# Reading a minibinder interface, mutation by mutation

Our target is an SseB protein N-terminal domain-containing protein from Brevundimonas, and the sequence here may be just one domain of it.

The target: MQVPPPEETGAALEAAIIAAQNGGSLDDLASVFMGSHVVVMLAEDPGPAPEAISPLTVSTPEGYLALVVFTTAGKCSTWSRNAPQYPYARQVRADWVLNVVGDEYGVAVNPGEAVGFSMPPHGVARMKARVNN

Our starting minibinder, 92 residues long: MIELPAFAREVDEDGSFVFLVKGIARVDGDRAVVVYESDGEERVVVGEITSKGEFYYVHGIQRYKDDPDRTYRVTVQIPKDPNADEHKWEVV

Picture the site in two parts. In one, the target's helical L26, L29 and M127 form a hydrophobic patch with the strand from F117 to M119, near H122 and R126. In the other, its strand from T57 to T60 leads into a loop carrying P61 and E62, with W79 and P111 close by.

Every structure and binding outcome here comes from computation, not measurement. We rank each variant against the parent sequence, meaning the best design so far, and mutations always refer to the binder.

## Round 1: D39S

When D39S is applied, predicted binding stays about the same. In a binder loop, D39 rests against target N22, and serine hydrogen-bonds to that residue instead. Binder H87 also picks up a contact with target P61. Either small polar side chain seems acceptable beside the target's amide, and we keep the parent sequence.

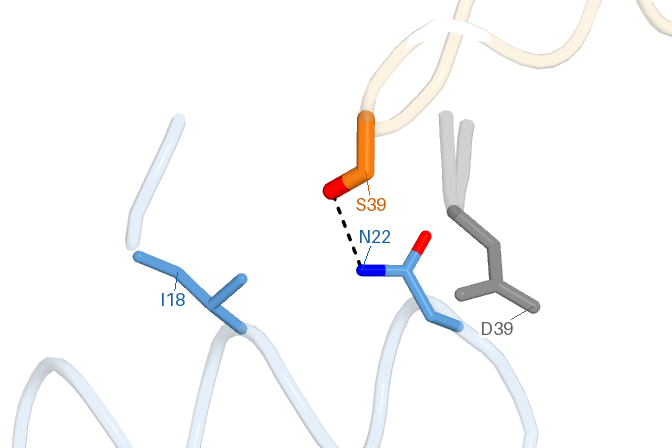
D39S near target I18 and N22, with the old binder laid onto the new pose, the old side chain gray, the new one orange and target residues blue. Throughout, dashed lines are the polar contacts of just the one model drawn; the text goes by what most predictions agree on, which may be fewer bonds.

## Round 2: D14E/G15E

Let's talk about D14E/G15E, which is predicted to help binding. At loop position 14, glutamate keeps the backbone hydrogen bond to target H122 and the packing against R126, but not aspartate's salt bridge. G15's backbone hydrogen bond to H122 disappears, and E15 only grazes target P120, H122 and G123. These contacts don't explain the gain, and we can't credit either mutation alone. Both go forward.

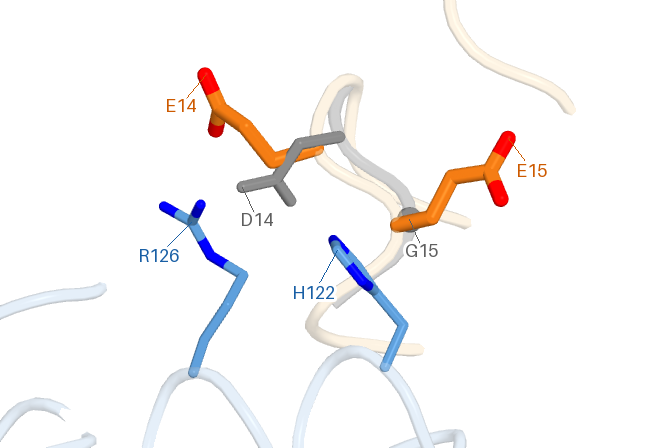
D14E/G15E with target H122 and R126.

## Round 3: D12F

What is modeled here is D12F, and it appears to impair binding. The loop's aspartate lies against target L26. You might expect phenylalanine to suit a leucine neighbor, yet it finds no lasting contact, perhaps because the loop can't aim the larger ring there. D12 stays.

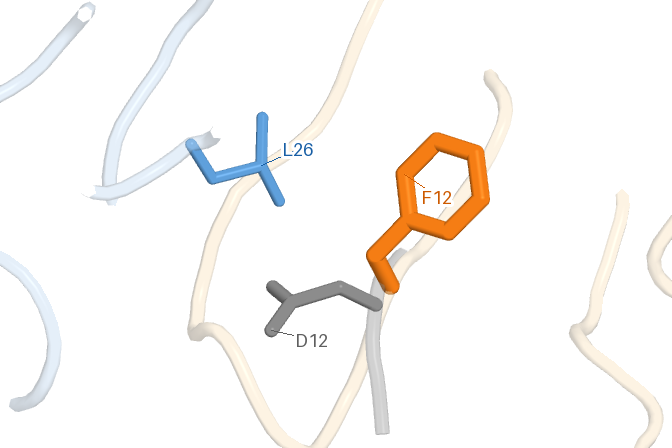
D12F with target L26.

## Round 4: E14D/F17A

If E14D/F17A is engineered into this binder, the target is expected to find it a looser partner. Both positions are in a loop. F17 nestles among target L26, L29, F117, M119 and M127, whereas alanine just brushes F117 and S118. D14 regains the salt bridge to target R126 but loses the backbone hydrogen bond to H122. The vacated hydrophobic patch is a plausible cause, though the mutations aren't separated. We keep neither.

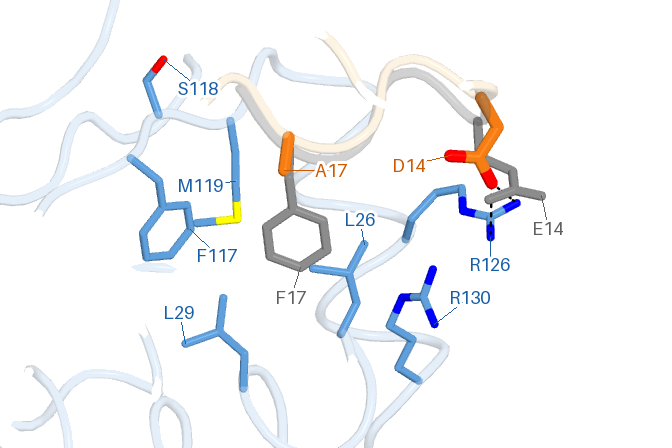
E14D/F17A with target L26, L29, F117, M119 and R126.

## Round 5: R9F

When R9F is applied, predicted binding strengthens. On the binder's first strand, arginine contacts target P61 and E62 and forms a salt bridge with the latter. Phenylalanine keeps only the P61 contact, and binder W89 loses touch with target A108. Aromatic rings often stack well on proline, which may outweigh the lost charge pair. R9F joins the parent sequence.

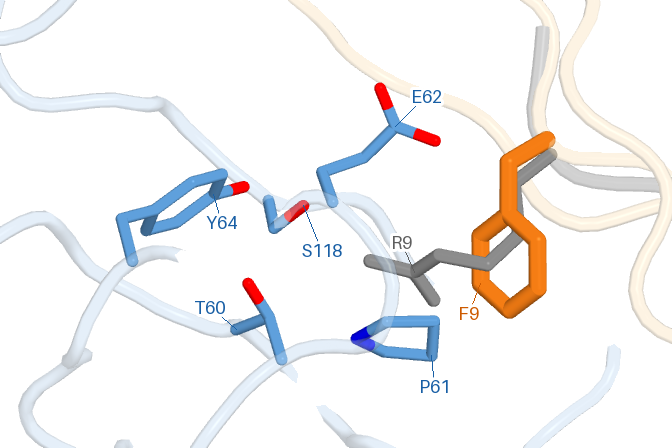
R9F with target T60, P61, E62, Y64 and S118.

## Round 6: V92H

Now consider V92H, which is computed to hurt binding. The binder's terminal valine makes a backbone-to-backbone hydrogen bond with target T57 and touches V58, S59 and L65. Histidine keeps all that, adding a hydrogen bond to target S59 and a backbone one to Y86, while binder V91 reaches target A83. The contacts alone don't account for the decline. Valine stays.

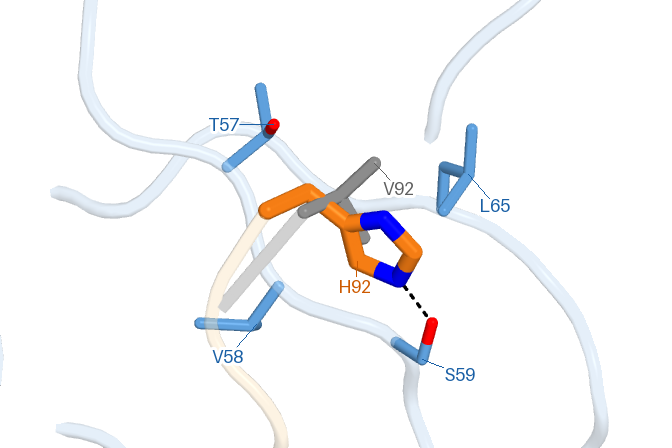
V92H with target T57, V58, S59 and L65.

## Round 7: W89P

This time we model W89P, and it appears to enhance binding. The loop tryptophan spreads over target V58, T60, P61, W79 and P111. Proline retains V58, W79 and P111, and binder H87 lets go of target P61. Why would a smaller footprint help? Perhaps proline stiffens the loop while still covering the nonpolar surface that matters. We carry W89P forward.

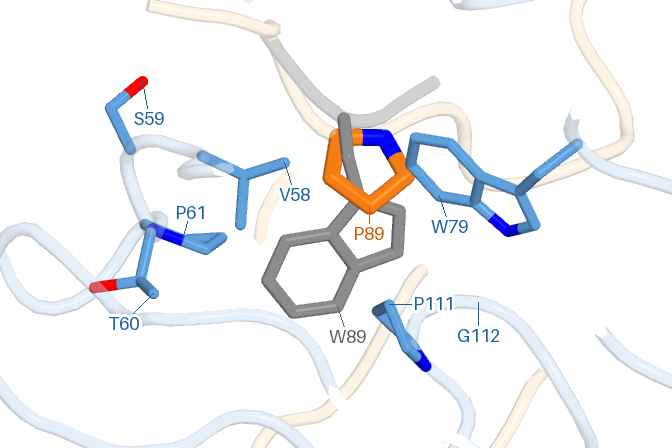
W89P with target V58, T60, P61, W79 and P111.

## Round 8: Q77F

If we build in Q77F, the target is predicted to find a far looser partner. On binder strand 7, both side chains lie against target P61. Elsewhere, binder H87 gains target P61, binder K88 meets target W79 and hydrogen-bonds to the T78 backbone, and binder V18 loses target P120. None of this clearly explains so large a drop. We keep Q77.

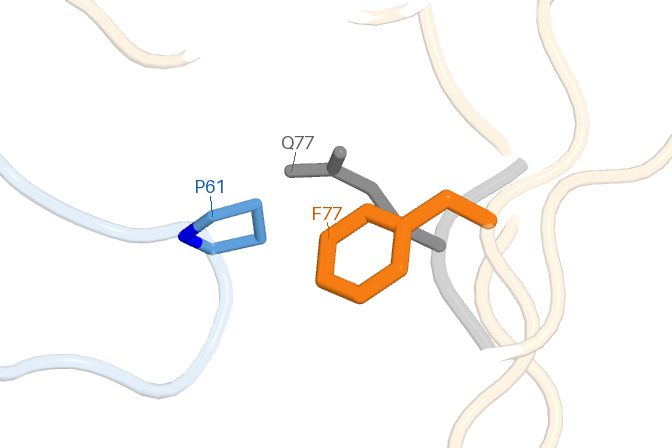
Q77F with target P61.

## Round 9: F19V

When F19V is applied, modeled binding weakens sharply. From binder strand 2, phenylalanine reaches target A20, Q21, L26, L29 and F117, while valine reaches only Q21. Binder L20 trades its contact with target G112 for a backbone hydrogen bond to Q21, and binder D39 picks up target G23. Valine is hydrophobic, but probably too short to fill this space. F19 remains.

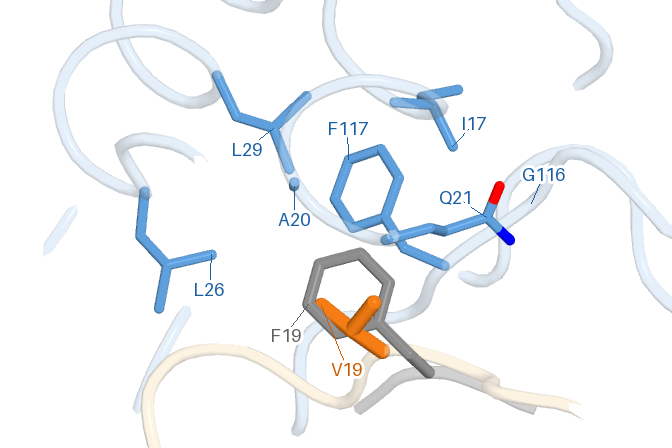
F19V with target A20, Q21, L26, L29 and F117.

## Round 10: H87L/P89I

Let's turn to H87L/P89I, a pair of loop mutations predicted to hurt binding. Position 87 switches from target G112 to P61. Isoleucine at 89 touches target V58, W79 and P111, just as proline does. The cost could lie in the switch or in losing proline's rigidity, and we can't tell which. Neither is retained.

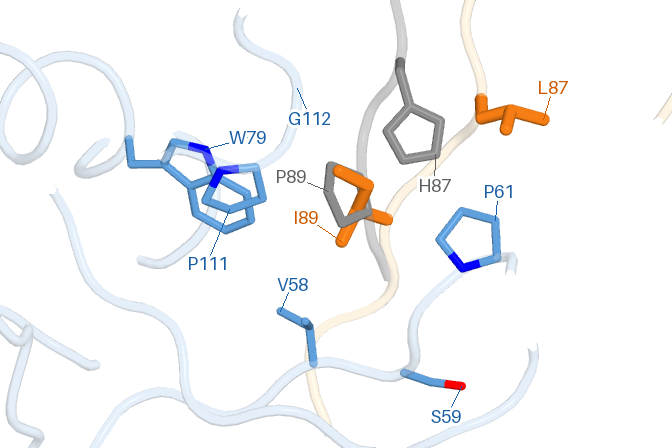
H87L/P89I with target V58, P61, W79, P111 and G112.

## Round 11: E90S

What is modeled in this case is E90S, and it appears to leave binding essentially unaffected. This loop residue hydrogen-bonds to target S59 backbone to backbone, before and after, which probably explains why the side chain matters little. Binder V91 gains a contact with target W79, without evident benefit. The parent sequence stands.

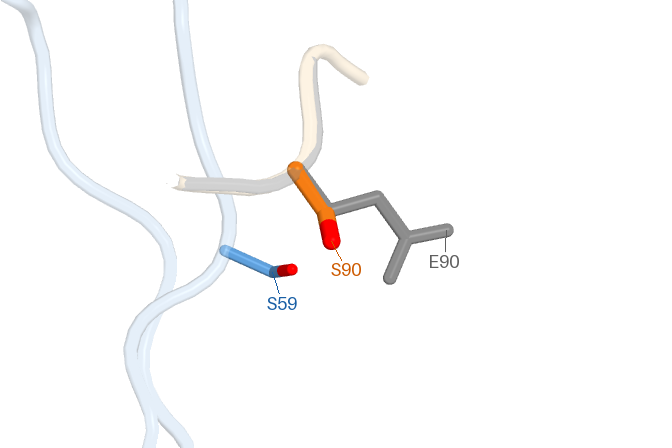
E90S with target S59.

## Round 12: F9I

If F9I is engineered in, we expect a much looser partner for the target. In the parent sequence, the ring on strand 1 sits against target P61. With isoleucine, the binder can't be placed reliably, so we have no new contacts to read. A branched aliphatic side chain may be a poor substitute for a flat ring. We keep F9.

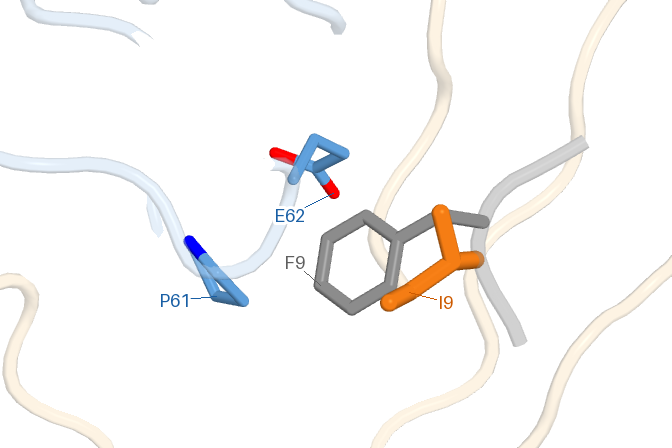
F9I with target P61 and E62.

## Round 13: F9A

When F9A is applied, predicted binding falls steeply. Again, the position of the binder on the target is uncertain. Alanine's methyl group presumably can't span the distance from strand 1 to target P61 as phenylalanine and arginine do. F9 stays.

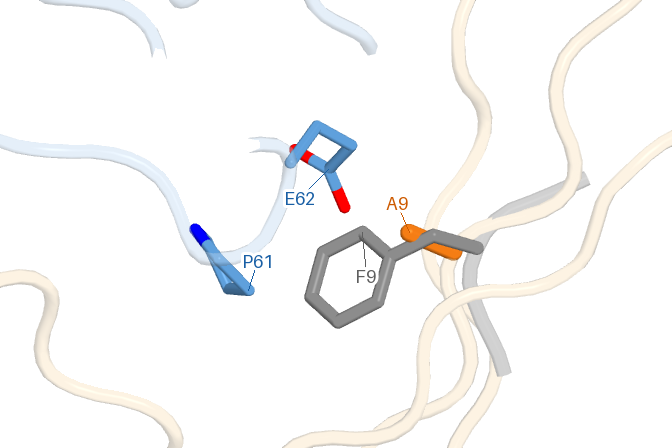
F9A with target P61 and E62.

## Round 14: F17E

Let's look at F17E, which is predicted to hurt binding badly. This loop phenylalanine is surrounded by target L26, L29, A30, F117, M119 and M127. The glutamate variant yields no trustworthy arrangement of the complex. A likely reason is that burying a carboxylate here would strip away its water without offering a polar partner. We retain F17.

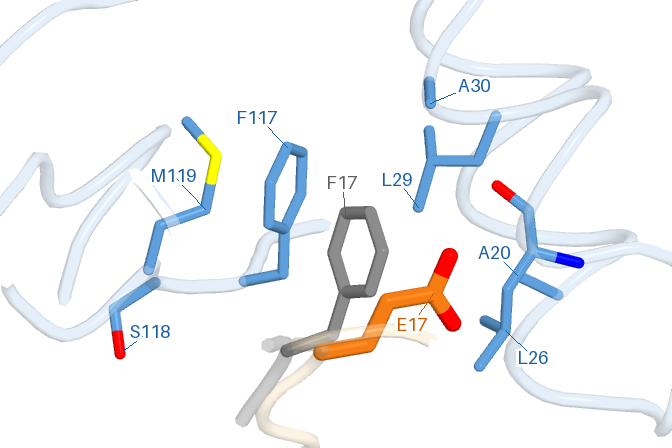
F17E, with the variant laid onto the earlier design's pose, among target L26, L29, A30, F117 and M119.

## Round 15: T75H

Here we model T75H, and it appears to impair binding severely. Threonine on binder strand 7 hydrogen-bonds to target E62, while histidine holds no stable contact, and the binder shifts. Its F9 and Q77 come off target P61, and its P89 comes off V58. Binder E90, V91 and V92 gain contacts with target P61, V58 and S118, respectively. The bulkier ring may not fit beside the target's loop. T75 stays.

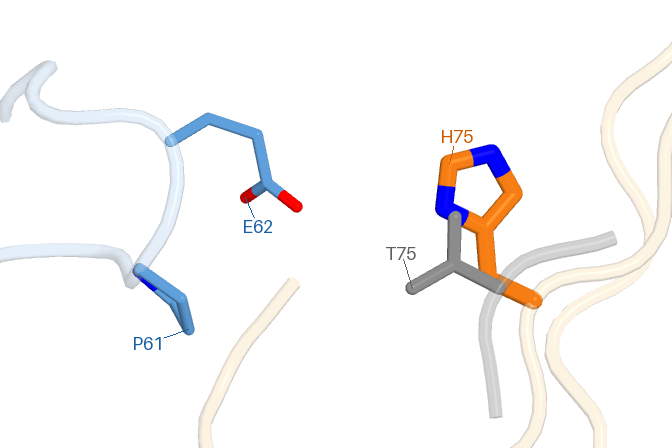
T75H with target P61 and E62.

## Round 16: V11F/F17V

If V11F/F17V is introduced, the target is predicted to find a looser partner. On strand 1, F11 leans on target E62, which valine only skims. In the loop, V17 keeps target L26 and F117 but gives up L29, A30, M119 and M127.

The neighbors adjust too. Binder E14 gains a salt bridge to target R130, E15 gains a backbone hydrogen bond to target H122, and S16 swaps its hydrogen bond with target R126 for packing. Binder V18 and F19 lose target P120 and L26, respectively. Thinner hydrophobic coverage would fit the other variants at position 17, although V11F may contribute. We keep neither.

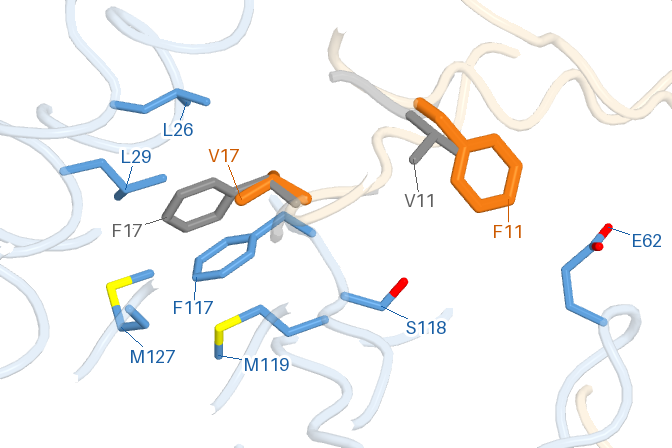
V11F/F17V with target L26, L29, E62, F117, M119 and M127.

## Round 17: H87Y

When H87Y is applied, computed binding strengthens. The loop histidine touches target G112, and tyrosine holds that contact while also reaching P61. Its longer aromatic side chain seems able to bridge the two target loops. H87Y enters the parent sequence.

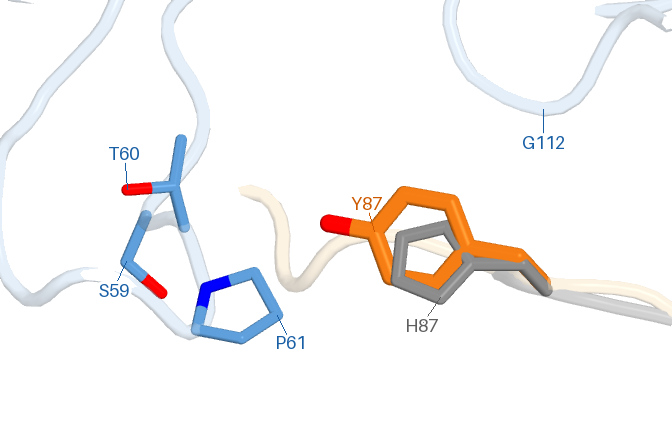
H87Y with target S59, T60, P61 and G112.

## Round 18: F9E

Let's talk about F9E, which carries a large predicted cost in binding. In the current parent sequence, F9 on strand 1 meets both target P61 and E62, whereas glutamate merely grazes S118. Binder D12 and E13 form hydrogen bonds with target H122, but D12 leaves target L26, and binder E14 and S16 lose their polar links to target R126. Repulsion from E62 may compound the loss of the ring. We keep F9.

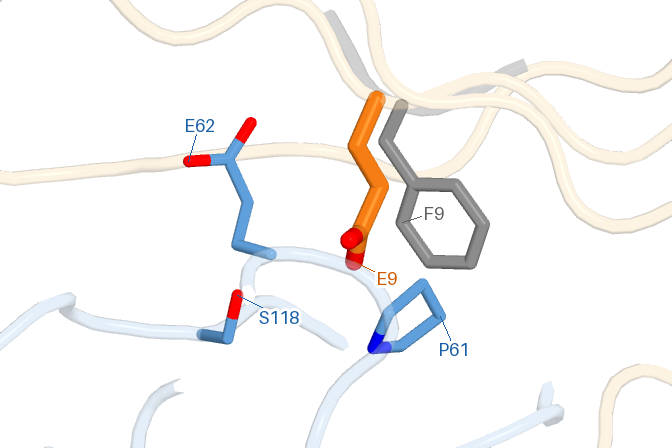
F9E with target P61, E62 and S118.

## Round 19: P89A

What is modeled now is P89A, and it appears to impair binding greatly. In this loop, proline covers target V58, W79 and P111, while alanine holds only V58. Binder Y87 picks up P111, apparently without making up the difference. Alanine probably sacrifices both nonpolar surface and backbone restraint, and P89 stays.

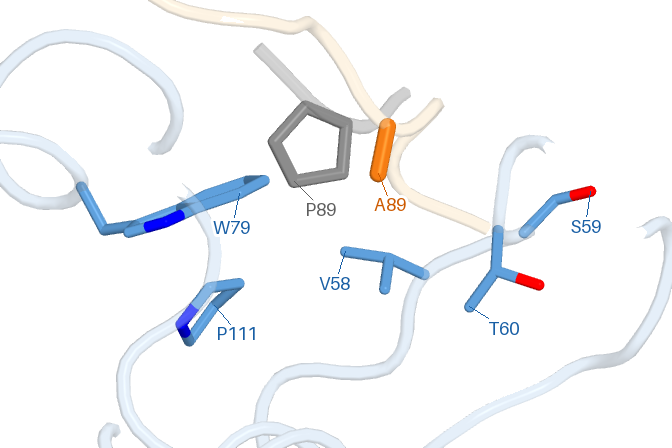
P89A with target V58, S59, T60, W79 and P111.

## What this target wants from a binder

The best-ranked design in the series is the one from round 17, carrying R9F/D14E/G15E/H87Y/W89P. Its predicted binding is far better than that of the starting design, and its interface is modeled with confidence.

Its sequence: MIELPAFAFEVDEEESFVFLVKGIARVDGDRAVVVYESDGEERVVVGEITSKGEFYYVHGIQRYKDDPDRTYRVTVQIPKDPNADEYKPEVV

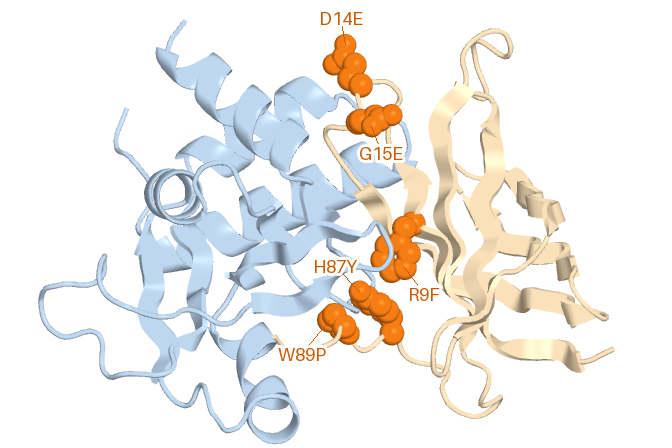
The whole final complex, with the target pale blue, the binder pale orange and side chains that differ from the start as orange spheres.

So what do the predictions favor? At the target's hydrophobic patch around L26, L29 and F117, they favor large nonpolar side chains, here the binder's F17 and F19. Every variant that shrinks either one or introduces a charge there ranks lower.

Around target P61, they favor aromatic rings at particular binder positions: phenylalanine at 9 and tyrosine at 87. At 75 and 77, they strongly prefer the existing threonine and glutamine over the rings we try. Against target V58, W79 and P111, proline is the preferred residue at binder position 89.

Backbone hydrogen bonds also join binder V18, E90 and V92 to target S118, S59 and T57, respectively. Serine is tolerated at binder positions 90 and 39, while valine outranks histidine at 92. Near target H122 and R126, the binder's E14 and E15 are favored as a pair.

As for what to avoid, the predictions argue against isoleucine, alanine or glutamate at binder position 9, alanine at 89, and added bulk at 12, 75 or 77. They favor a binder that fills the hydrophobic patch and fits closely around P61, with each side chain sized for its place.